Researcher: How does a nanobody grip helices where greasy side chains lie among charged ones, many of them acidic? That is the problem posed by this site on the gene 5.5 protein of phage T3.

The target is: MAITKKFKVSFDVTLKLDSETEELMREKILDLAHRAGAGEEITPMDRELLVQALTRGPDGAAAFAVRQGIRNAVKEMFEETSDKSLLKLSPATVREVF

The starting nanobody is: EVQLVESGGGLVQPGGSLRLSCAASGRISSSNAMAWYRQAPGKGRELVAGITGGGSTYYADSVKGRFTISRDNAKNTLYLQMNSLRPEDTAVYYCAAIKGNVENPSLLPFLDPGYWGQGTLVTVSS

A model of the two together, with the target as the first chain:
């Protein structure tokens, strides 16, 4: 009989975002706000980033971007190193800790 | 002054291939991350693929496995090899360069590039 087991993995990540990267994120948010205000279409992910900026300020938008970046990095690492015929990864849950 | 000049767009049948090139000049160096974006009619401009100064890559899920980003630092040129093209890939493709030194490719969707090319049209149609 085949064996199937499910596991949960948790670990803490400390990410330091340098000021240059923070500035690029602010510039992205400003560009999105300008385009959306002018009636241009933006992608759903860009819309969510803008919503985070508007509801939680620039620090909240940065936190959102970092959480998404971590989810992307974990997904890519797993896809590069795992045999997908044997292992299945659900999307990572990333929560800010205070 | 920064210039990004795309070439290689055109009309191709579904299942076909194209290779886009982007010649970078000015203050764009091998340490700048670079990327390809695309914009289809009526859609937002979306990141397709990116490459950091260190050579790490990012791909949107919609193109993963079909598109390959690469760069030739000696020529200061960015490439996008597009295989197995679909009608949904029809868009204007833009070369972009990120102003700062960014080494985490998974953050690229959330950063303003700052420098944009004029775009090259790719049409995938029978």
């Amino acid at each position: 009989m085949a064996i199937t087991k499910k596991f949960k993995v948790s670990f803490d990540v400390t990410l330091k975002l340098d000021s240059e990267t923070e500035e690029l994120m602010r510039e992205k948010i400003l560009d999105l706000a300008h385009r959306a205000g002018a009636g241009e279409e933006i992608t759903p992910m860009d819309r969510e980033l803008l919503v985070q900026a508007l509801t939680r300020g620039p620090d909240g938008a940065a936190a959102f971007a970092v959480r998404q970046g971590i989810r992307n990095a974990v997904k890519e690492m797993f896809e590069e190193t795992s045999d997908k015929s044997l292992l299945k990864l659900s999307p990572a849950t990333v929560r800010e800790v205070f | 002054e920064v210039q990004l000049v795309e070439s290689g767009g055109g009309l191709v049948q579904p299942g076909g291939s194209l290779r886009l090139s982007c010649a970078a000049s000015g203050r764009i160096s091998s340490s700048n991350a670079m990327a390809w974006y695309r914009q289809a009619p009526g859609k937002g401009r979306e990141l397709v693929a990116g490459i950091t100064g260190g050579g790490s890559t990012y791909y949107a899920d919609s193109v993963k496995g079909r598109f390959t980003i690469s760069r030739d630092n000696a020529k200061n040129t960015l490439y996008l090899q597009m295989n197995s093209l679909r009608p949904e890939d029809t868009a204007v493709y833009y070369c972009a360069a990120i102003k700062g030194n960014v080494e985490n490719p998974s953050l690229l969707p959330f950063l303003d590039p700052g420098y944009w090319g004029q775009g090259t049209l790719v049409t995938v149609s029978s």

Modeller: Every structure and outcome here is computed, and none comes from an assay. Numbering runs sequentially along each chain, without an antibody scheme. Initially, the binder's CDR3 loop does the packing through Ser106, Leu107, Phe110, Leu111 and Asp112, while its framework adds salt bridges. Each step modifies the best design so far, the incumbent.

Researcher: With glutamine in place of Asp112, does the binder still hold on as well?

Modeller: Yes, and the prediction is even better, so this becomes the incumbent. Aspartate sits near the target's acidic Glu27 and Asp31. Glutamine keeps the backbone hydrogen bond to target Leu24 and lies against Glu27, Lys28 and Asp31. Relief of charge repulsion probably contributes.

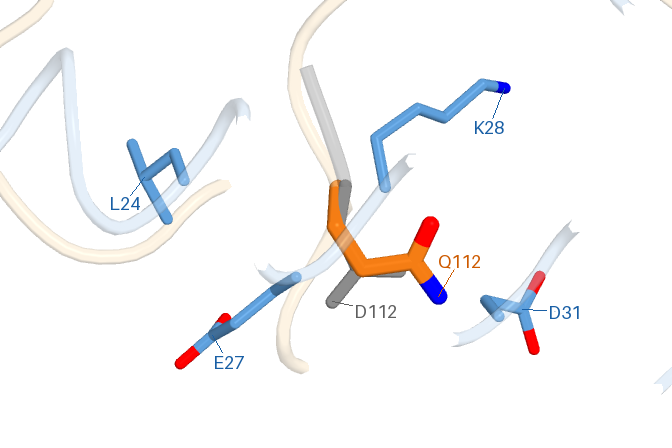
Glutamine (orange) in place of Asp112 (gray), with target Leu24, Glu27, Lys28 and Asp31 (blue). The close-ups each come from a single predicted structure, whose polar contacts are dashed; the text goes by what most predictions agree on, which may be fewer bonds.

Researcher: If I introduce isoleucine in place of Gln112, does binding go down?

Modeller: Yes, predicted binding drops, and glutamine stays. Isoleucine keeps those contacts and adds packing against target Leu24, so the contacts don't explain the loss. Branching close to the backbone may fit poorly.

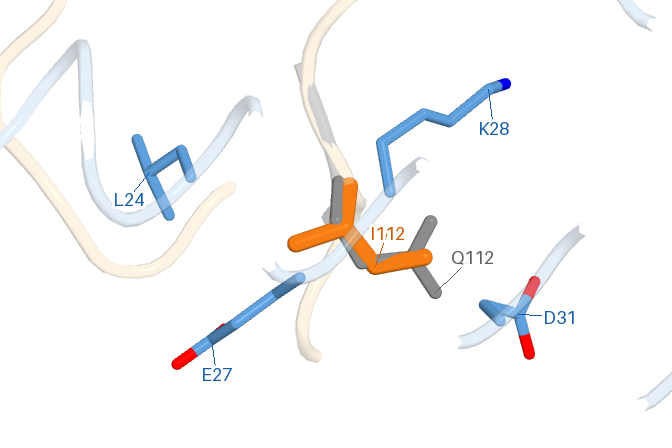
Isoleucine in place of Gln112, with target Leu24, Glu27, Lys28 and Asp31.

Researcher: How would you classify tyrosine in place of Phe110: affinity-enhancing, affinity-reducing or neutral?

Modeller: Neutral, as modelled, so phenylalanine remains. Both rings rest against target Met45, Leu49, Ala65 and Gln68. This largely nonpolar patch apparently tolerates the hydroxyl without rewarding it.

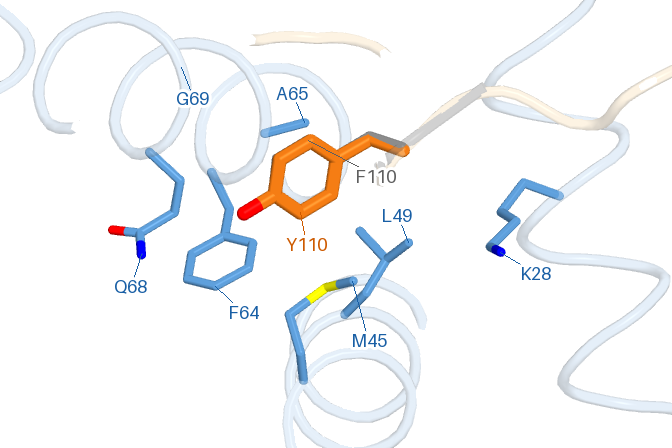
Tyrosine in place of Phe110, with target Met45, Leu49, Ala65 and Gln68.

Researcher: Would alanine in place of Gln112 make a stronger or weaker candidate?

Modeller: Weaker, by prediction, and it is set aside. The backbone bond survives, but the short side chain no longer reaches target Asp31. New contacts between binder Ser106 and target Asn72 seem not to compensate, and binder Asp61 now lies near the like-charged target Glu79.

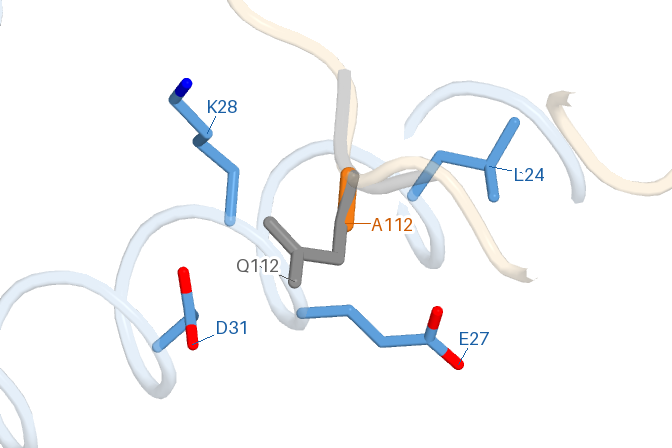
Alanine in place of Gln112, with target Leu24, Glu27, Lys28 and Asp31.

Researcher: Does the binder hold on as well with tryptophan in place of Ser106?

Modeller: Yes, it is predicted to hold better, and the substitution is carried forward. Both residues touch target Gly69, so no new partner explains the gain. Glycine leaves an open spot on a helix, which a large hydrophobic side chain may cover more fully.

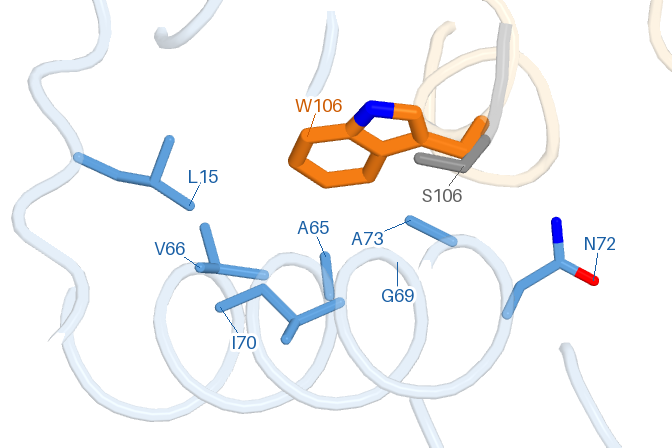
Tryptophan in place of Ser106, with target Val66, Gly69, Ile70 and Ala73.

Researcher: If I put lysine in place of Asn101 and tryptophan in place of Gln112, both in CDR3, does binding fall?

Modeller: Yes, computed binding falls, so neither is kept. Position 101 only grazes target Glu20 either way, and tryptophan retains glutamine's partners. The binder's framework even gains contacts with target Glu41. None of this accounts for the decline, and neither substitution can be blamed alone.

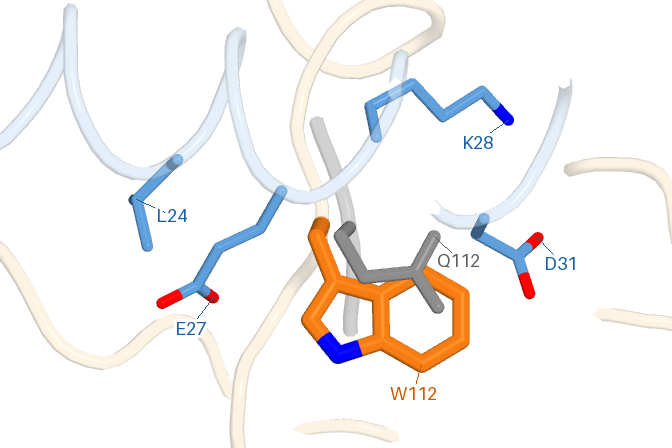
Tryptophan in place of Gln112, with target Leu24, Glu27, Lys28 and Asp31.

Researcher: In the same loop, how would you classify lysine in place of Gly100 together with leucine in place of Asn104?

Modeller: Slightly affinity-enhancing in the prediction, and both join the incumbent. Glycine hardly reaches target Glu20. Lysine forms a salt bridge with target Asp18, hydrogen-bonds to Thr21 and lies along Glu20 and Leu24, a plausible match for this acidic patch. Leucine brushes target Leu15, where asparagine has no lasting contact, and binder Trp106 now meets target Ile70. The small gain belongs to the pair.

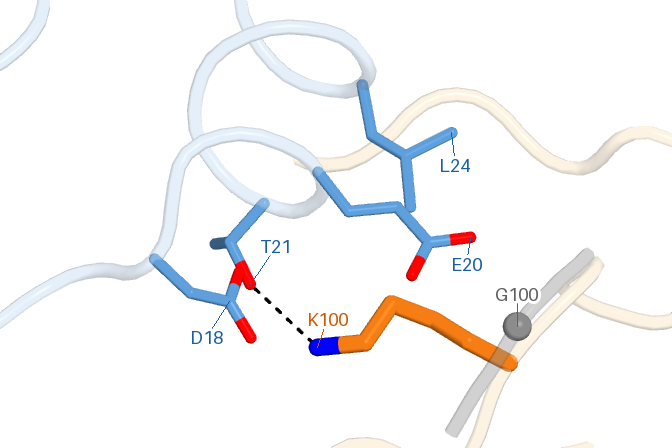
Lysine in place of Gly100, with target Asp18, Glu20, Thr21 and Leu24.

Researcher: Is the candidate stronger or weaker with leucine in place of Trp106?

Modeller: Neither; it is modelled as equivalent, and tryptophan stays. Tryptophan now spans target Gly69, Ile70 and Ala73. Leucine keeps only Gly69, though packing and a salt bridge appear elsewhere. Hydrophobic cover over that glycine may matter more than the ring itself.

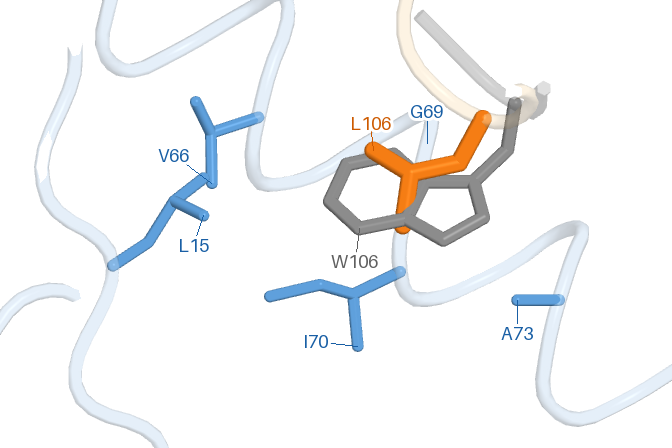
Leucine in place of Trp106, with target Gly69, Ile70 and Ala73.

Researcher: With isoleucine in place of Ser31, in CDR1, is the hold as good?

Modeller: Yes, the expected hold is about the same, leaving the incumbent unchanged. Neither residue touches the target consistently, and small shifts in CDR3 packing bring no evident benefit.

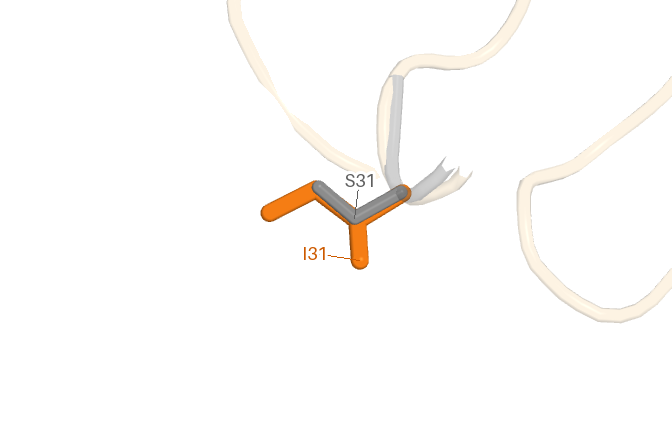
Isoleucine in place of Ser31, with no target residue near enough to show.

Researcher: Does binding go down with leucine in place of Gln112?

Modeller: No, predicted binding holds steady, and glutamine is retained. Leucine keeps the same backbone bond and packing partners, although binder Phe110 loses touch with target Leu49. Glutamine's amide therefore seems dispensable.

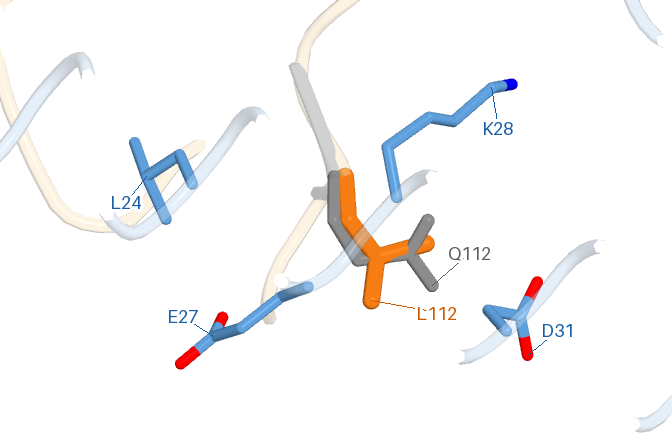
Leucine in place of Gln112, with target Leu24, Glu27, Lys28 and Asp31.

Researcher: Which class fits tyrosine in place of Pro109, in CDR3?

Modeller: Affinity-reducing, as computed, so proline stays. Proline only skims target Lys28 and Asp46. Tyrosine hydrogen-bonds with Lys28, Thr43 and Asp46 and presses against Met45 and Asp46, while the framework gains polar contacts. However, binder Lys100 loses its packing against target Glu20, and Trp106 against target Ile70. Proline's rigidity may shape the loop in a way that outweighs the added bonds.

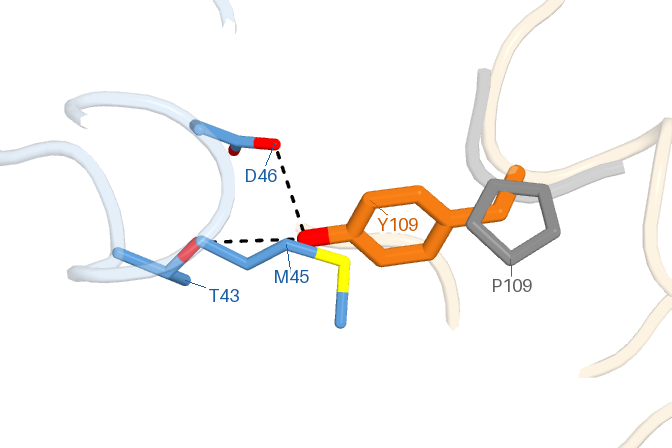
Tyrosine in place of Pro109, with target Thr43, Met45 and Asp46.

Researcher: Would tyrosine in place of Gln112 be stronger or weaker?

Modeller: Neither, the prediction suggests, so this step is not adopted. Tyrosine preserves the backbone bond and the same three packing partners. Extra contacts from binder Lys64, Lys99 and Leu104 yield no clear advantage.

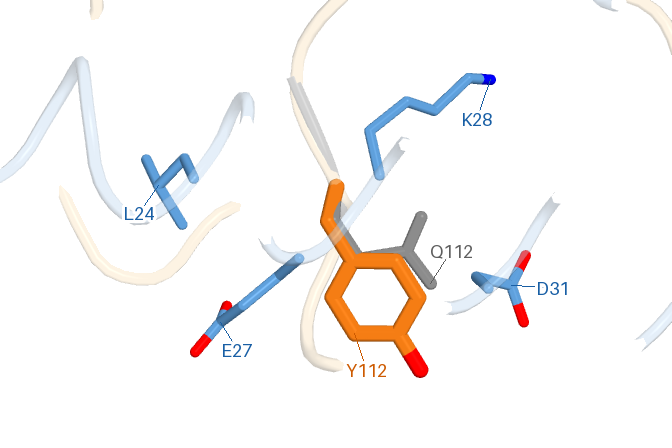
Tyrosine in place of Gln112, with target Leu24, Glu27, Lys28 and Asp31.

Researcher: Does the binder hold on as well with arginine in place of Lys100?

Modeller: Yes, just as well in the model, and lysine remains. Arginine keeps lysine's contacts and adds a salt bridge to target Glu20. Either long, positive side chain seems to serve.

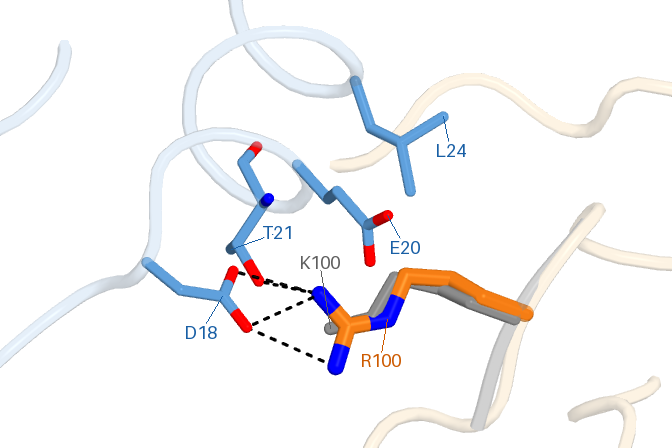
Arginine in place of Lys100, with target Asp18, Glu20, Thr21 and Leu24.

Researcher: If I introduce threonine in place of Ser31, does binding drop?

Modeller: No, computed binding stays level, and the incumbent stands. Like serine, threonine makes no sustained target contact, which probably explains the indifference.

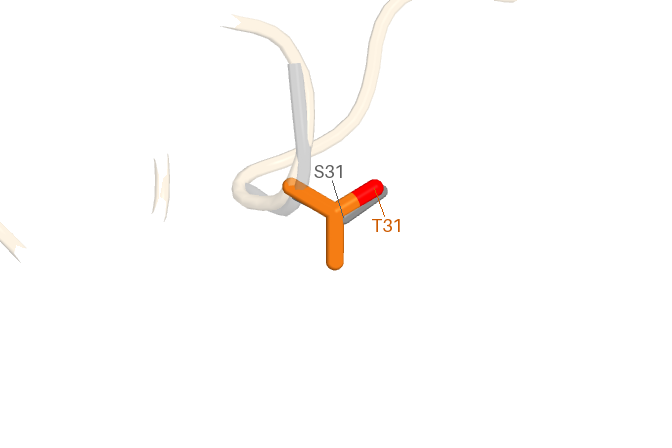
Threonine in place of Ser31, with no target residue near enough to show.

Researcher: Which design comes out best overall?

Modeller: The one carrying Lys100, Leu104, Trp106 and Gln112. It is predicted to bind far better than the start, with moderate confidence in the modelled interface.

Its sequence is: EVQLVESGGGLVQPGGSLRLSCAASGRISSSNAMAWYRQAPGKGRELVAGITGGGSTYYADSVKGRFTISRDNAKNTLYLQMNSLRPEDTAVYYCAAIKKNVELPWLLPFLQPGYWGQGTLVTVSS

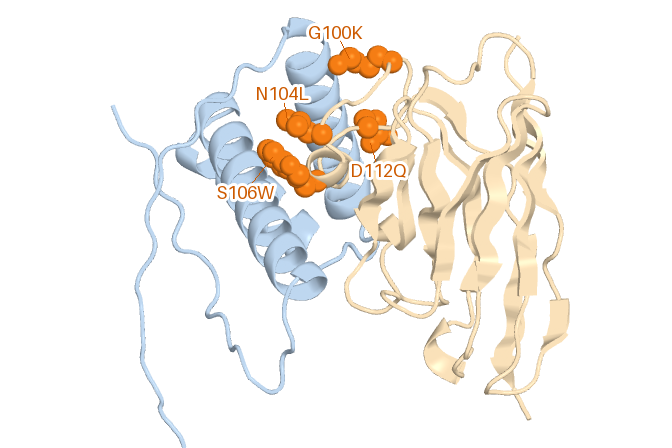
The final complex, with the target pale blue, the binder pale orange and the substituted side chains as orange spheres.

Researcher: What does this target want from a binder?

Modeller: The predictions favor a hydrophobic CDR3 core: tryptophan or leucine at 106 over target Gly69, an aromatic ring at 110 against target Met45 and Leu49, and Leu111, never varied, against target Leu24 and Met25. Framework Asp61 adds a salt bridge to target Lys75.

At binder position 112, they favor an uncharged side chain that reaches target Asp31 without branching near the backbone, such as glutamine, leucine or tyrosine. Lysine or arginine at 100 suits the acidic patch, though the slight gain is seen only alongside Leu104. The substitutions at 31 offer nothing. The predictions argue against aspartate, alanine or isoleucine at 112, against pairing Lys101 with Trp112, and against trading Pro109 for tyrosine, despite its extra contacts.